Biochemist: A tyrosine sits in a short helix of our target, an acyl carrier protein from Streptomyces, just beyond a pair of aspartates. The binder is an antibody Fv, numbered sequentially along each chain.

The target: MDNTYERLVDILTDKFEIPAAHIDPQATLGELELDSLSAVELFVTLQDHYDVELDDSYASPDTSLETLASLVGTQLAAVRADRQ

The starting design: VH: QVQLQQSDAELVKPGASVKISCKASGYTSPVFIMHWAKQKPEQGLEWIGYIDTLPDSTKYNEKFKGKATLTADKSSSTAYMQLNSLTSEDSAVYFCKRGLFGHWGQGTTLTVSS VL: DIQMTQSPASLSVSVGETVTITCRASENINKWLAWYQQKQGKSPQLLVYAASILADGVPSRFSGSGSGTQYSLKINSLQSEDFGSYYCQHLYKSPYTFGGGTRLEIK

Here is the predicted structure of the unmutated complex.
Amino acid sequence: MDNTYERLVDILTDKFEIPAAHIDPQATLGELELDSLSAVELFVTLQDHYDVELDDSYASPDTSLETLASLVGTQLAAVRADRQ
Amino acid sequence: QVQLQQSDAELVKPGASVKISCKASGYTSPVFIMHWAKQKPEQGLEWIGYIDTLPDSTKYNEKFKGKATLTADKSSSTAYMQLNSLTSEDSAVYFCKRGLFGHWGQGTTLTVSS
Amino acid sequence: DIQMTQSPASLSVSVGETVTITCRASENINKWLAWYQQKQGKSPQLLVYAASILADGVPSRFSGSGSGTQYSLKINSLQSEDFGSYYCQHLYKSPYTFGGGTRLEIK
Repeated sequence: MDNTYERLVDILTDKFEIPAAHIDPQATLGELELDSLSAVELFVTLQDHYDVELDDSYASPDTSLETLASLVGTQLAAVRADRQ
Repeated sequence: QVQLQQSDAELVKPGASVKISCKASGYTSPVFIMHWAKQKPEQGLEWIGYIDTLPDSTKYNEKFKGKATLTADKSSSTAYMQLNSLTSEDSAVYFCKRGLFGHWGQGTTLTVSS
Repeated sequence: DIQMTQSPASLSVSVGETVTITCRASENINKWLAWYQQKQGKSPQLLVYAASILADGVPSRFSGSGSGTQYSLKINSLQSEDFGSYYCQHLYKSPYTFGGGTRLEIK
């Protein structure tokens, strides 16, 4: 999950131009001032990168970055379980 | 083929409690956020709160704190809403909705009758 | 709490006309807005999310727009199946309040 969080930070700083000083695991999408369209774009970016489906209910202003990283990890684990 | 199936209509006496269920099927995610809303015929829609199964947290509309208790069982993809100390003001249709962009359940009619 | 003022409360229109329903938020909601359609006796159904993105299966005659505090749902070339009630809901911060609704009657 460290790699997932690090990738999320890279995406936020590079694509969404969020200042690195505002980013920590407890920051929420709303606190980072992402609008709804940017949040949808973030989810599409993550789904494409990891080749997983993410529950879009977490595209919410209340979602913290650590929760988002955990969501990716949970979905990756679910995909691995189905393959076995 | 996603579906949210709510429990059957309830007819109960004042002072009782009721637990309404909302079971999700057809979704690929093992975790979810379930929202709940109340609708009386002449008062529109009111948001009650949500339960999030990833950090296992809830948020409530202050109006419903103490009235509603939200729980979930993620292994069965089922969310629950318990309503306590029922009065005629609690008579309404109650809906679940999975997340911000999801489908709504079919509704559960609650009638509180003396 | 963020309050949503939805207008009009009701509207009678003919098939083929264009309808605009508006919601005004008491503060900036950063496009965290959904529109729902509810037919009598049924649950609400999502039409638009993120202020402007059409939900899957929604006809292209529906469109959402807006930013900040002002949002609109537009229905072009109204069809008889569009009869019902319409609600907005902000999804920006708790409590996630709904607009008062618009009853759309087809004449």

Structural biologist: All the structures and binding effects here come from prediction, not from laboratory tests.

Biochemist: The first mutant is heavy-chain p.Phe101Leu with light-chain p.Tyr49Asp/p.Tyr92Arg. Phe101, in CDR-H3, rests on target Asp56 and Ala59; the tyrosines graze target Val40 and Pro61, respectively. Help, hindrance or neither?

Structural biologist: A predicted hindrance. Arg92 pairs with target Glu33, but Leu101 and Asp49 hold no lasting contact. Losing the phenyl ring may outweigh the new salt bridge.

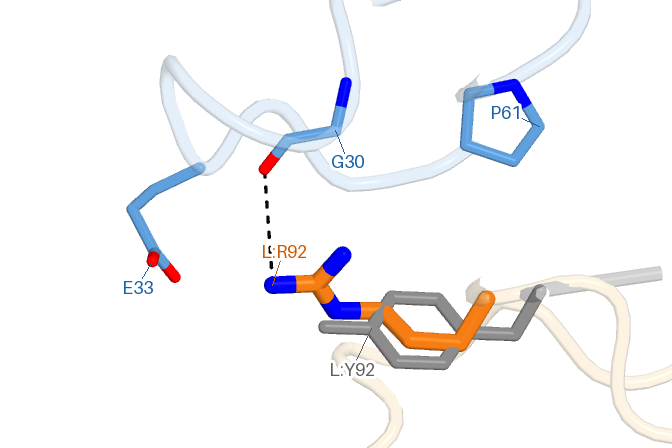
Light-chain p.Tyr92Arg, old side chain gray and new orange, with target Gly30, Glu33 and Pro61 in blue. These views use one predicted model apiece and draw its polar contacts as dashes; the text follows the consensus of the predictions, so the two can differ.

Biochemist: Evaluate light-chain p.Lys31Gly/p.Tyr92Ser. Lys31, in CDR-L1, lies against target Leu37, and Tyr92 brushes Pro61. Better, worse or equivalent?

Structural biologist: A better predicted binder, and now the working design. Gly31 hydrogen-bonds through its backbone to target Ser36, while Ser92 still only brushes Pro61. Glycine may let the loop settle closer, though either swap could be responsible.

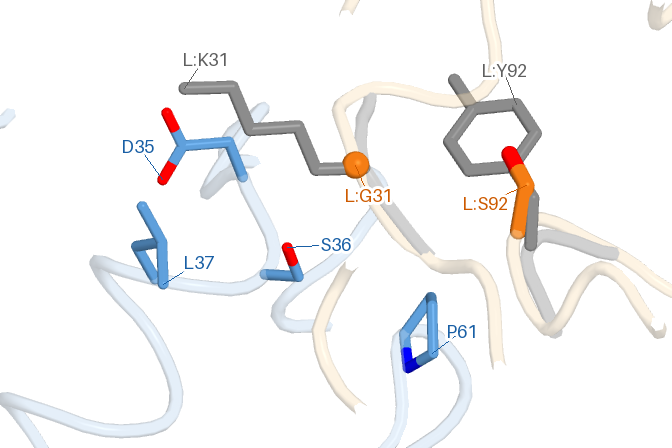
Light-chain p.Lys31Gly/p.Tyr92Ser with target Asp35, Ser36, Leu37 and Pro61.

Biochemist: Heavy-chain p.Phe101Tyr with light-chain p.Gly31Asp alters residues touching target Asp56 and Ser36, respectively. True or false: binding falls below the working design's.

Structural biologist: True, as modelled. Tyr101 hydrogen-bonds to target Ser36, but Asp31 loses the backbone bond there. A carboxylate may also be unwelcome near target Asp35.

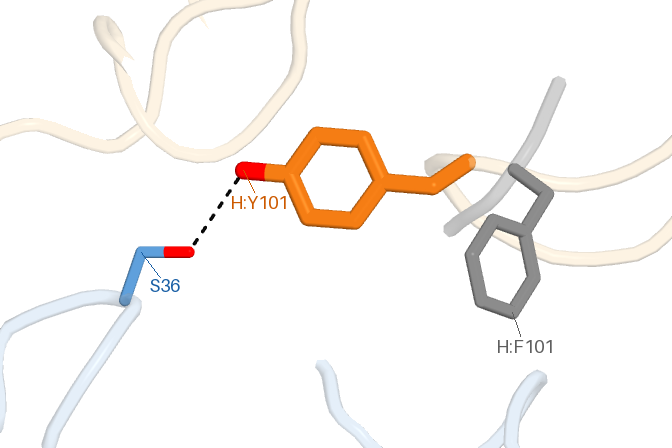
Heavy-chain p.Phe101Tyr with target Ser36, the old binder overlaid on the new pose.

Biochemist: Consider heavy-chain p.Gly99His/p.Phe101His with light-chain p.Leu91Phe. Gly99 skims target Asp56 and Ser57, Phe101 rests on Asp56, and Leu91 skims Pro61. Is binding raised, lowered or preserved?

Structural biologist: Lowered, in the prediction. His101 adds a hydrogen bond to target Asp56, but heavy-chain Leu54 loses its backbone bond to target Tyr58. Perhaps the extra bulk shifts the fit.

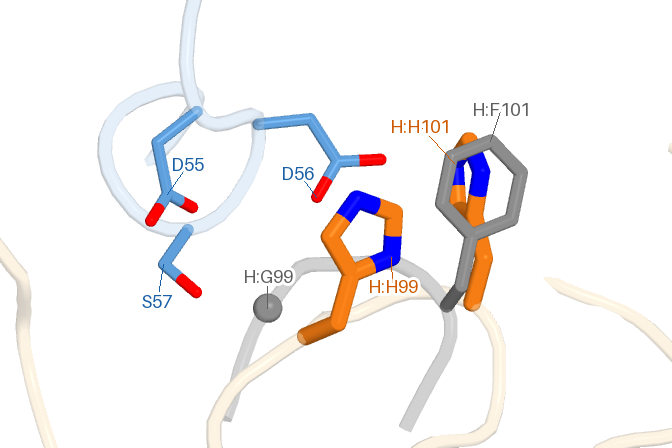
Heavy-chain p.Gly99His/p.Phe101His with target Asp55, Asp56 and Ser57.

Biochemist: Your verdict on heavy-chain p.Asp52Tyr/p.Phe101Ile? Asp52, in CDR-H2, hydrogen-bonds to target Tyr58, and Phe101 meets Asp56.

Structural biologist: A computed hindrance. Ile101 keeps its contact, but Tyr52 bonds to target Thr63 instead, and heavy-chain Leu54 slips off Tyr58. A compact carboxylate probably partners that tyrosine better.

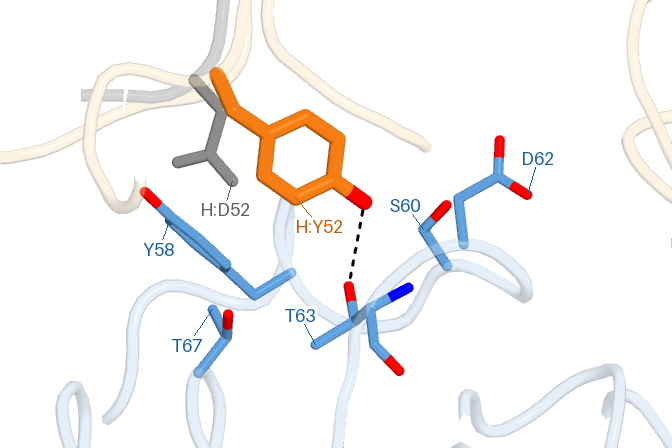
Heavy-chain p.Asp52Tyr with target Tyr58, Asp62 and Thr63.

Biochemist: Evaluate heavy-chain p.Thr53Asn with light-chain p.Gly31Pro/p.Tyr96Arg. Thr53 grazes target Tyr58; Gly31 and Tyr96 hydrogen-bond to target Ser36 and Asp62, respectively.

Structural biologist: A far worse predicted binder, with no reliable placement on the target, so contacts explain nothing. Proline's rigidity and missing backbone NH make it one suspect.

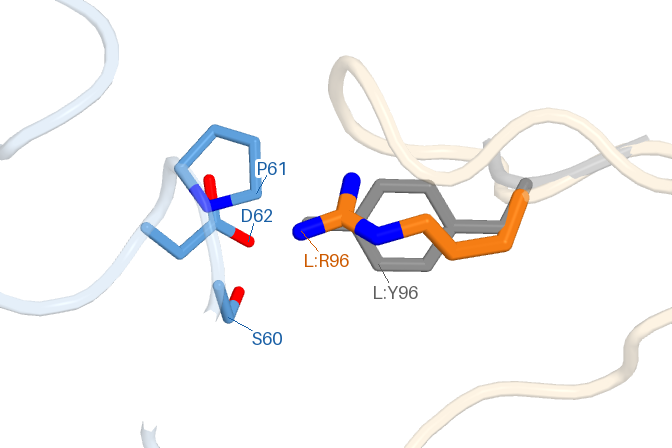
Light-chain p.Tyr96Arg, overlaid on the earlier pose, with target Ser60, Pro61 and Asp62.

Biochemist: Heavy-chain p.Ser29His with light-chain p.Gly31Ser replaces residues touching target Asp55 and Ser36, respectively. True or false: it binds less well.

Structural biologist: True, by prediction. Ser31 keeps the backbone bond, and His29 spreads over target Glu53 to Asp55. But heavy-chain Ile33 and Leu54 lose backbone bonds to target Ser57 and Tyr58, suggesting the heavy-chain loops are displaced.

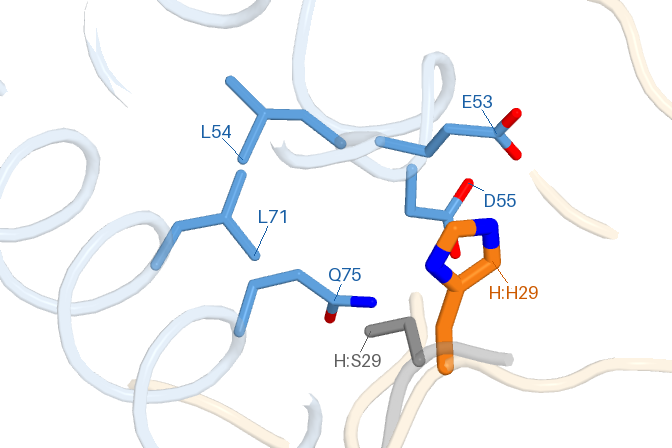
Heavy-chain p.Ser29His with target Glu53, Leu54 and Asp55.

Biochemist: Consider heavy-chain p.Leu100Arg with light-chain p.Gly31His/p.Ile53Asn. Leu100 packs and backbone-bonds with target Asp56, Gly31 bonds to Ser36, and Ile53 covers Leu37 and Val40. What happens to binding?

Structural biologist: Predicted binding drops sharply. Arg100 adds bonds to target Ser36 and Ala59, but His31 and Asn53 hardly make contact. Polar asparagine probably suits that hydrophobic patch poorly.

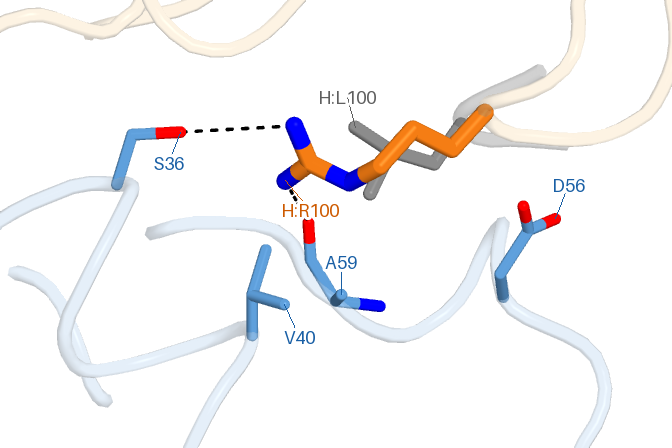
Heavy-chain p.Leu100Arg with target Ser36, Asp56 and Ala59.

Biochemist: Does heavy-chain p.Val31Gly/p.Leu54Phe with light-chain p.Gly31Asn help or hinder? Val31 touches target Tyr58 and Thr74; Leu54 nestles among Tyr58, Thr67, Ser70 and Leu71; Gly31 bonds to Ser36.

Structural biologist: It is predicted to hinder greatly. Phe54 keeps only target Ser70 and Leu71, and both new residues at position 31 make just glancing contact. Uncovering target Tyr58 is probably costly.

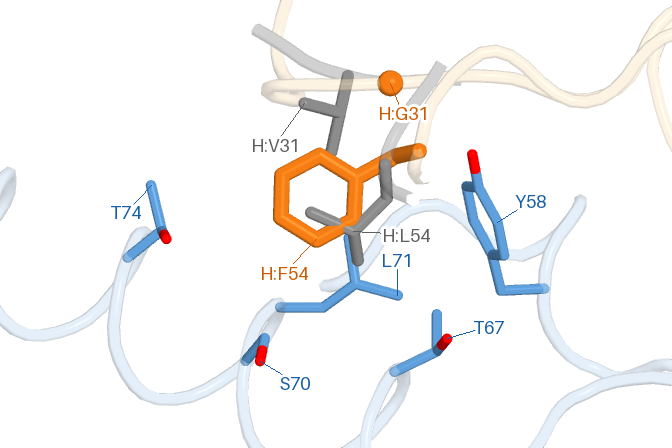
Heavy-chain p.Val31Gly/p.Leu54Phe with target Tyr58, Ser70, Leu71 and Thr74.

Biochemist: Evaluate heavy-chain p.Ile33Glu/p.Leu54Val/p.Leu100Ala. Ile33 lies on target Ser57 and Tyr58, Leu54 fills the hollow beside Tyr58, and Leu100 holds Asp56.

Structural biologist: Much worse, as computed. All three largely lose their grip, and heavy-chain Asp52 releases target Tyr58. Shorter side chains probably leave gaps, while glutamate brings charge to an already acidic surface.

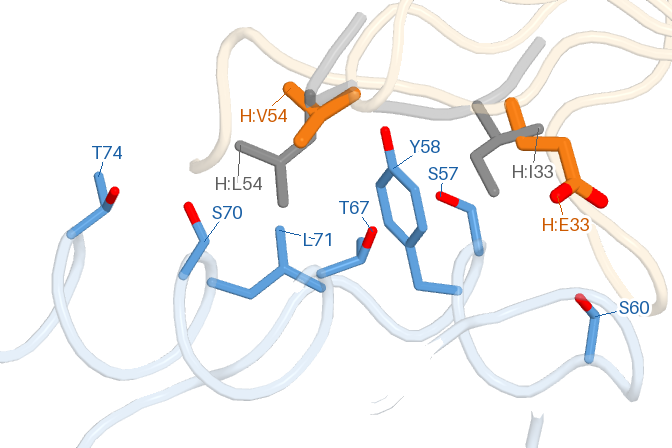
Heavy-chain p.Ile33Glu/p.Leu54Val with target Ser57, Tyr58, Thr67 and Leu71.

Biochemist: Take heavy-chain p.Phe32Ala with light-chain p.Trp32Asp. Phe32's backbone bonds to target Tyr58; Trp32 bridges target Leu34 to Ala39 and Ala59 to Pro61. True or false: binding weakens.

Structural biologist: True, and the predicted loss is large, with no trustworthy complex emerging. Aspartate is unlikely to replace a broad indole ring beside target Asp35, although Ala32 may share the blame.

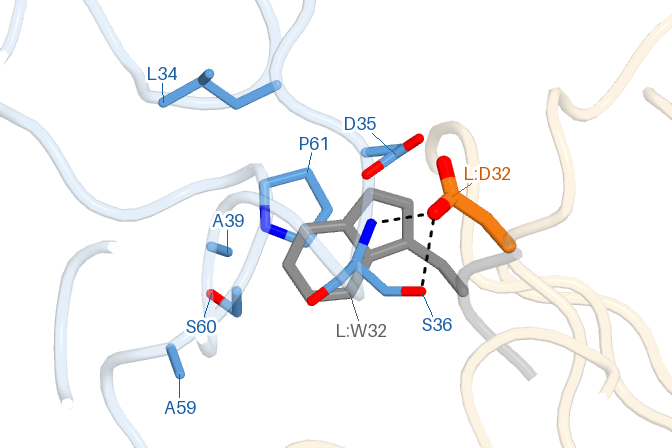
Light-chain p.Trp32Asp with target Asp35, Ser36, Ala39 and Pro61.

Biochemist: Consider heavy-chain p.Thr28Ile/p.Leu54Ile/p.Leu100Ala. Thr28 grazes target Glu53 and Gln75, while Leu54 and Leu100 hold Tyr58 and Asp56, respectively. Raised, lowered or preserved?

Structural biologist: Modelled binding is lowered. Ile28 leans on target Glu53, and Ile54 keeps most of leucine's contacts. Ala100 lets go of target Asp56, plausibly the greater cost.

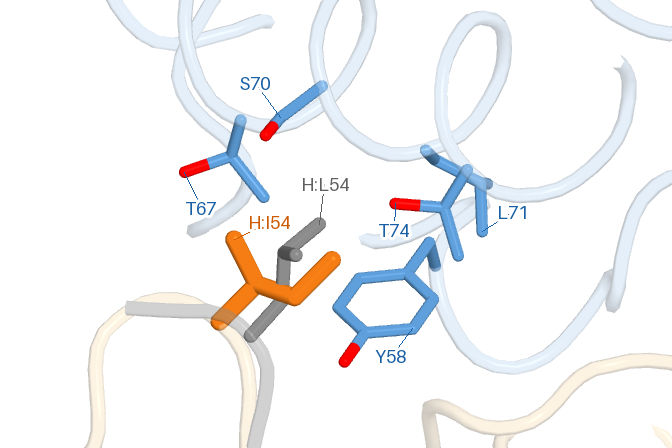
Heavy-chain p.Leu54Ile with target Tyr58, Thr67, Ser70 and Leu71.

Biochemist: Your verdict on heavy-chain p.Leu100Asn with light-chain p.Tyr49Arg/p.Leu91Tyr? Leu100 holds target Asp56, while framework Tyr49 and Leu91 only skim Val40 and Pro61.

Structural biologist: A predicted help, so this becomes the working design. Arg49 forms a salt bridge with target Asp56, Asn100 bonds to Ser60, and Tyr91 stays peripheral. Charge pairing and polar contact may offset lost heavy-chain backbone bonds to target Ser57 and Tyr58, but the swaps' shares are unknown.

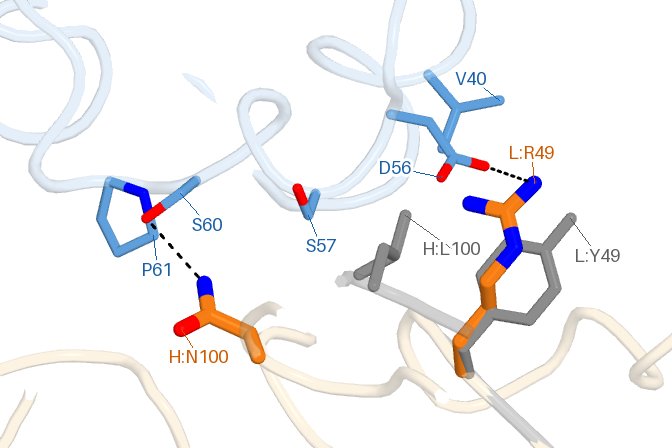
Heavy-chain p.Leu100Asn and light-chain p.Tyr49Arg with target Asp56 and Ser60, the old binder overlaid on the new pose.

Biochemist: Evaluate heavy-chain p.Phe101Tyr/p.Gly102Asp with light-chain p.Lys93Tyr. Phe101 rests on target Asp56; the others have no regular contact.

Structural biologist: About equivalent in the prediction, so the working design stands. Tyr101 bonds to target Asp56 and Ser57, and Tyr93 covers Pro61 and Asp62. Those gains may be cancelled by Asp102 repelling target Asp55, and by heavy-chain Tyr50 and Lys59 releasing Asp62.

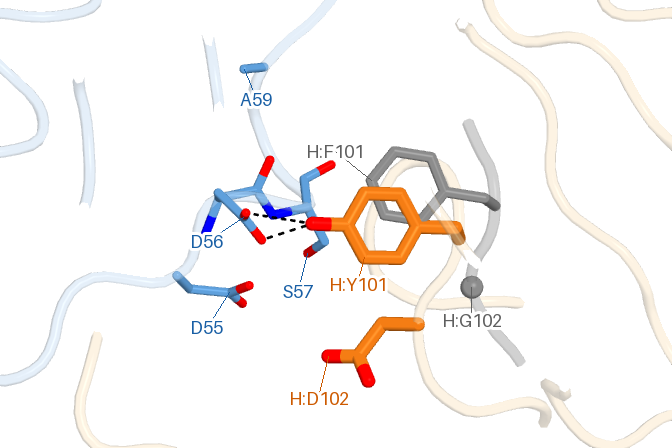
Heavy-chain p.Phe101Tyr/p.Gly102Asp with target Asp55, Asp56 and Ser57.

Biochemist: Take heavy-chain p.Leu54Val with light-chain p.Arg49His/p.Ala50Thr. Leu54 touches target Tyr58, Ser70 and Leu71, Arg49 pairs with Asp56, and Ala50 meets Ser36. True or false: binding suffers.

Structural biologist: True; predicted binding is far weaker. Thr50 extends to target Leu37 and Val40, but Val54 has only a backbone bond to Thr67, and His49 loses the salt bridge. Both are probably too short, and histidine is mostly uncharged.

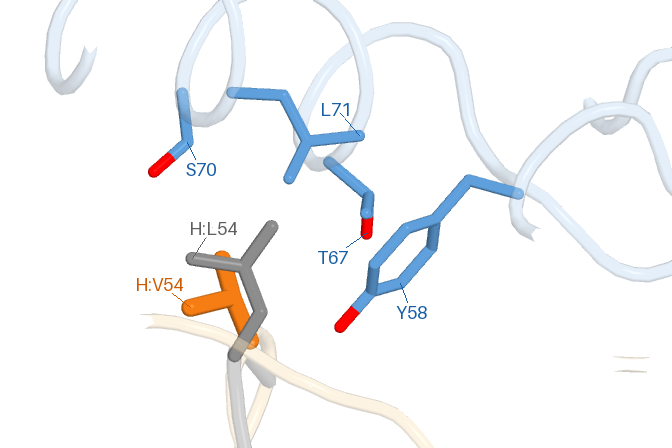
Heavy-chain p.Leu54Val with target Tyr58, Thr67, Ser70 and Leu71.

Biochemist: Consider heavy-chain p.Ile33Pro/p.Phe101Tyr with light-chain p.Lys93Tyr. Ile33 touches target Tyr58, Phe101 touches Asp56, and Lys93 has no steady partner. What does that do to binding?

Structural biologist: Raises it, by prediction, and the swaps are kept. Pro33 stays on target Tyr58, joined by heavy-chain Phe32, and both new tyrosines repeat their contacts from the Asp102 mutant. The gain over that mutant could reflect proline shaping CDR-H1, the absent repulsion, or both.

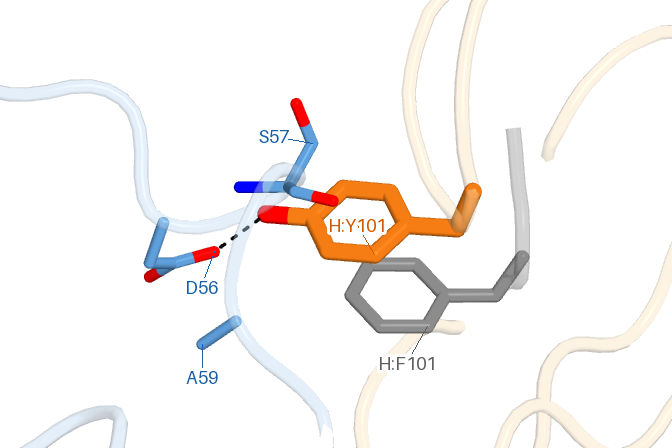
Heavy-chain p.Phe101Tyr with target Asp56, Ser57 and Ala59.

Biochemist: Which design is best overall?

Structural biologist: That last one, predicted to bind far better than the start, with a confidently modelled interface. It carries heavy-chain p.Ile33Pro/p.Leu100Asn/p.Phe101Tyr and light-chain p.Lys31Gly/p.Tyr49Arg/p.Leu91Tyr/p.Tyr92Ser/p.Lys93Tyr.

Its sequence: VH: QVQLQQSDAELVKPGASVKISCKASGYTSPVFPMHWAKQKPEQGLEWIGYIDTLPDSTKYNEKFKGKATLTADKSSSTAYMQLNSLTSEDSAVYFCKRGNYGHWGQGTTLTVSS VL: DIQMTQSPASLSVSVGETVTITCRASENINGWLAWYQQKQGKSPQLLVRAASILADGVPSRFSGSGSGTQYSLKINSLQSEDFGSYYCQHYSYSPYTFGGGTRLEIK

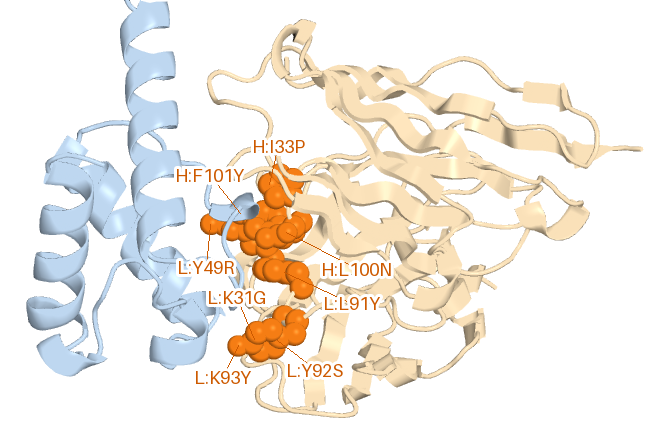
The final complex, target pale blue and binder pale orange, with side chains changed from the start as orange spheres.

Biochemist: What does this target want from a binder?

Structural biologist: The predictions favor enclosing target Tyr58 with nonpolar heavy-chain Phe32, Pro33 and Leu54, plus a hydrogen bond from Asp52. Target Asp55 and Asp56 take positive partners, heavy-chain Arg98 and light-chain Arg49, while heavy-chain Asn100 and Tyr101 hydrogen-bond along target Asp56 to Ala59.

On the light chain, they favor tiny Gly31 at target Ser36, broad Trp32 between Ser36 and Pro61, hydrophobic Ile53 over Leu37 and Val40, and aromatic Tyr93 on Pro61 and Asp62.

Because the swaps come in groups, the cautions are inferences: avoid carboxylates facing the target's aspartates, larger residues at light-chain 31, and stripping the packing from light-chain 32 and 53 or heavy-chain 54.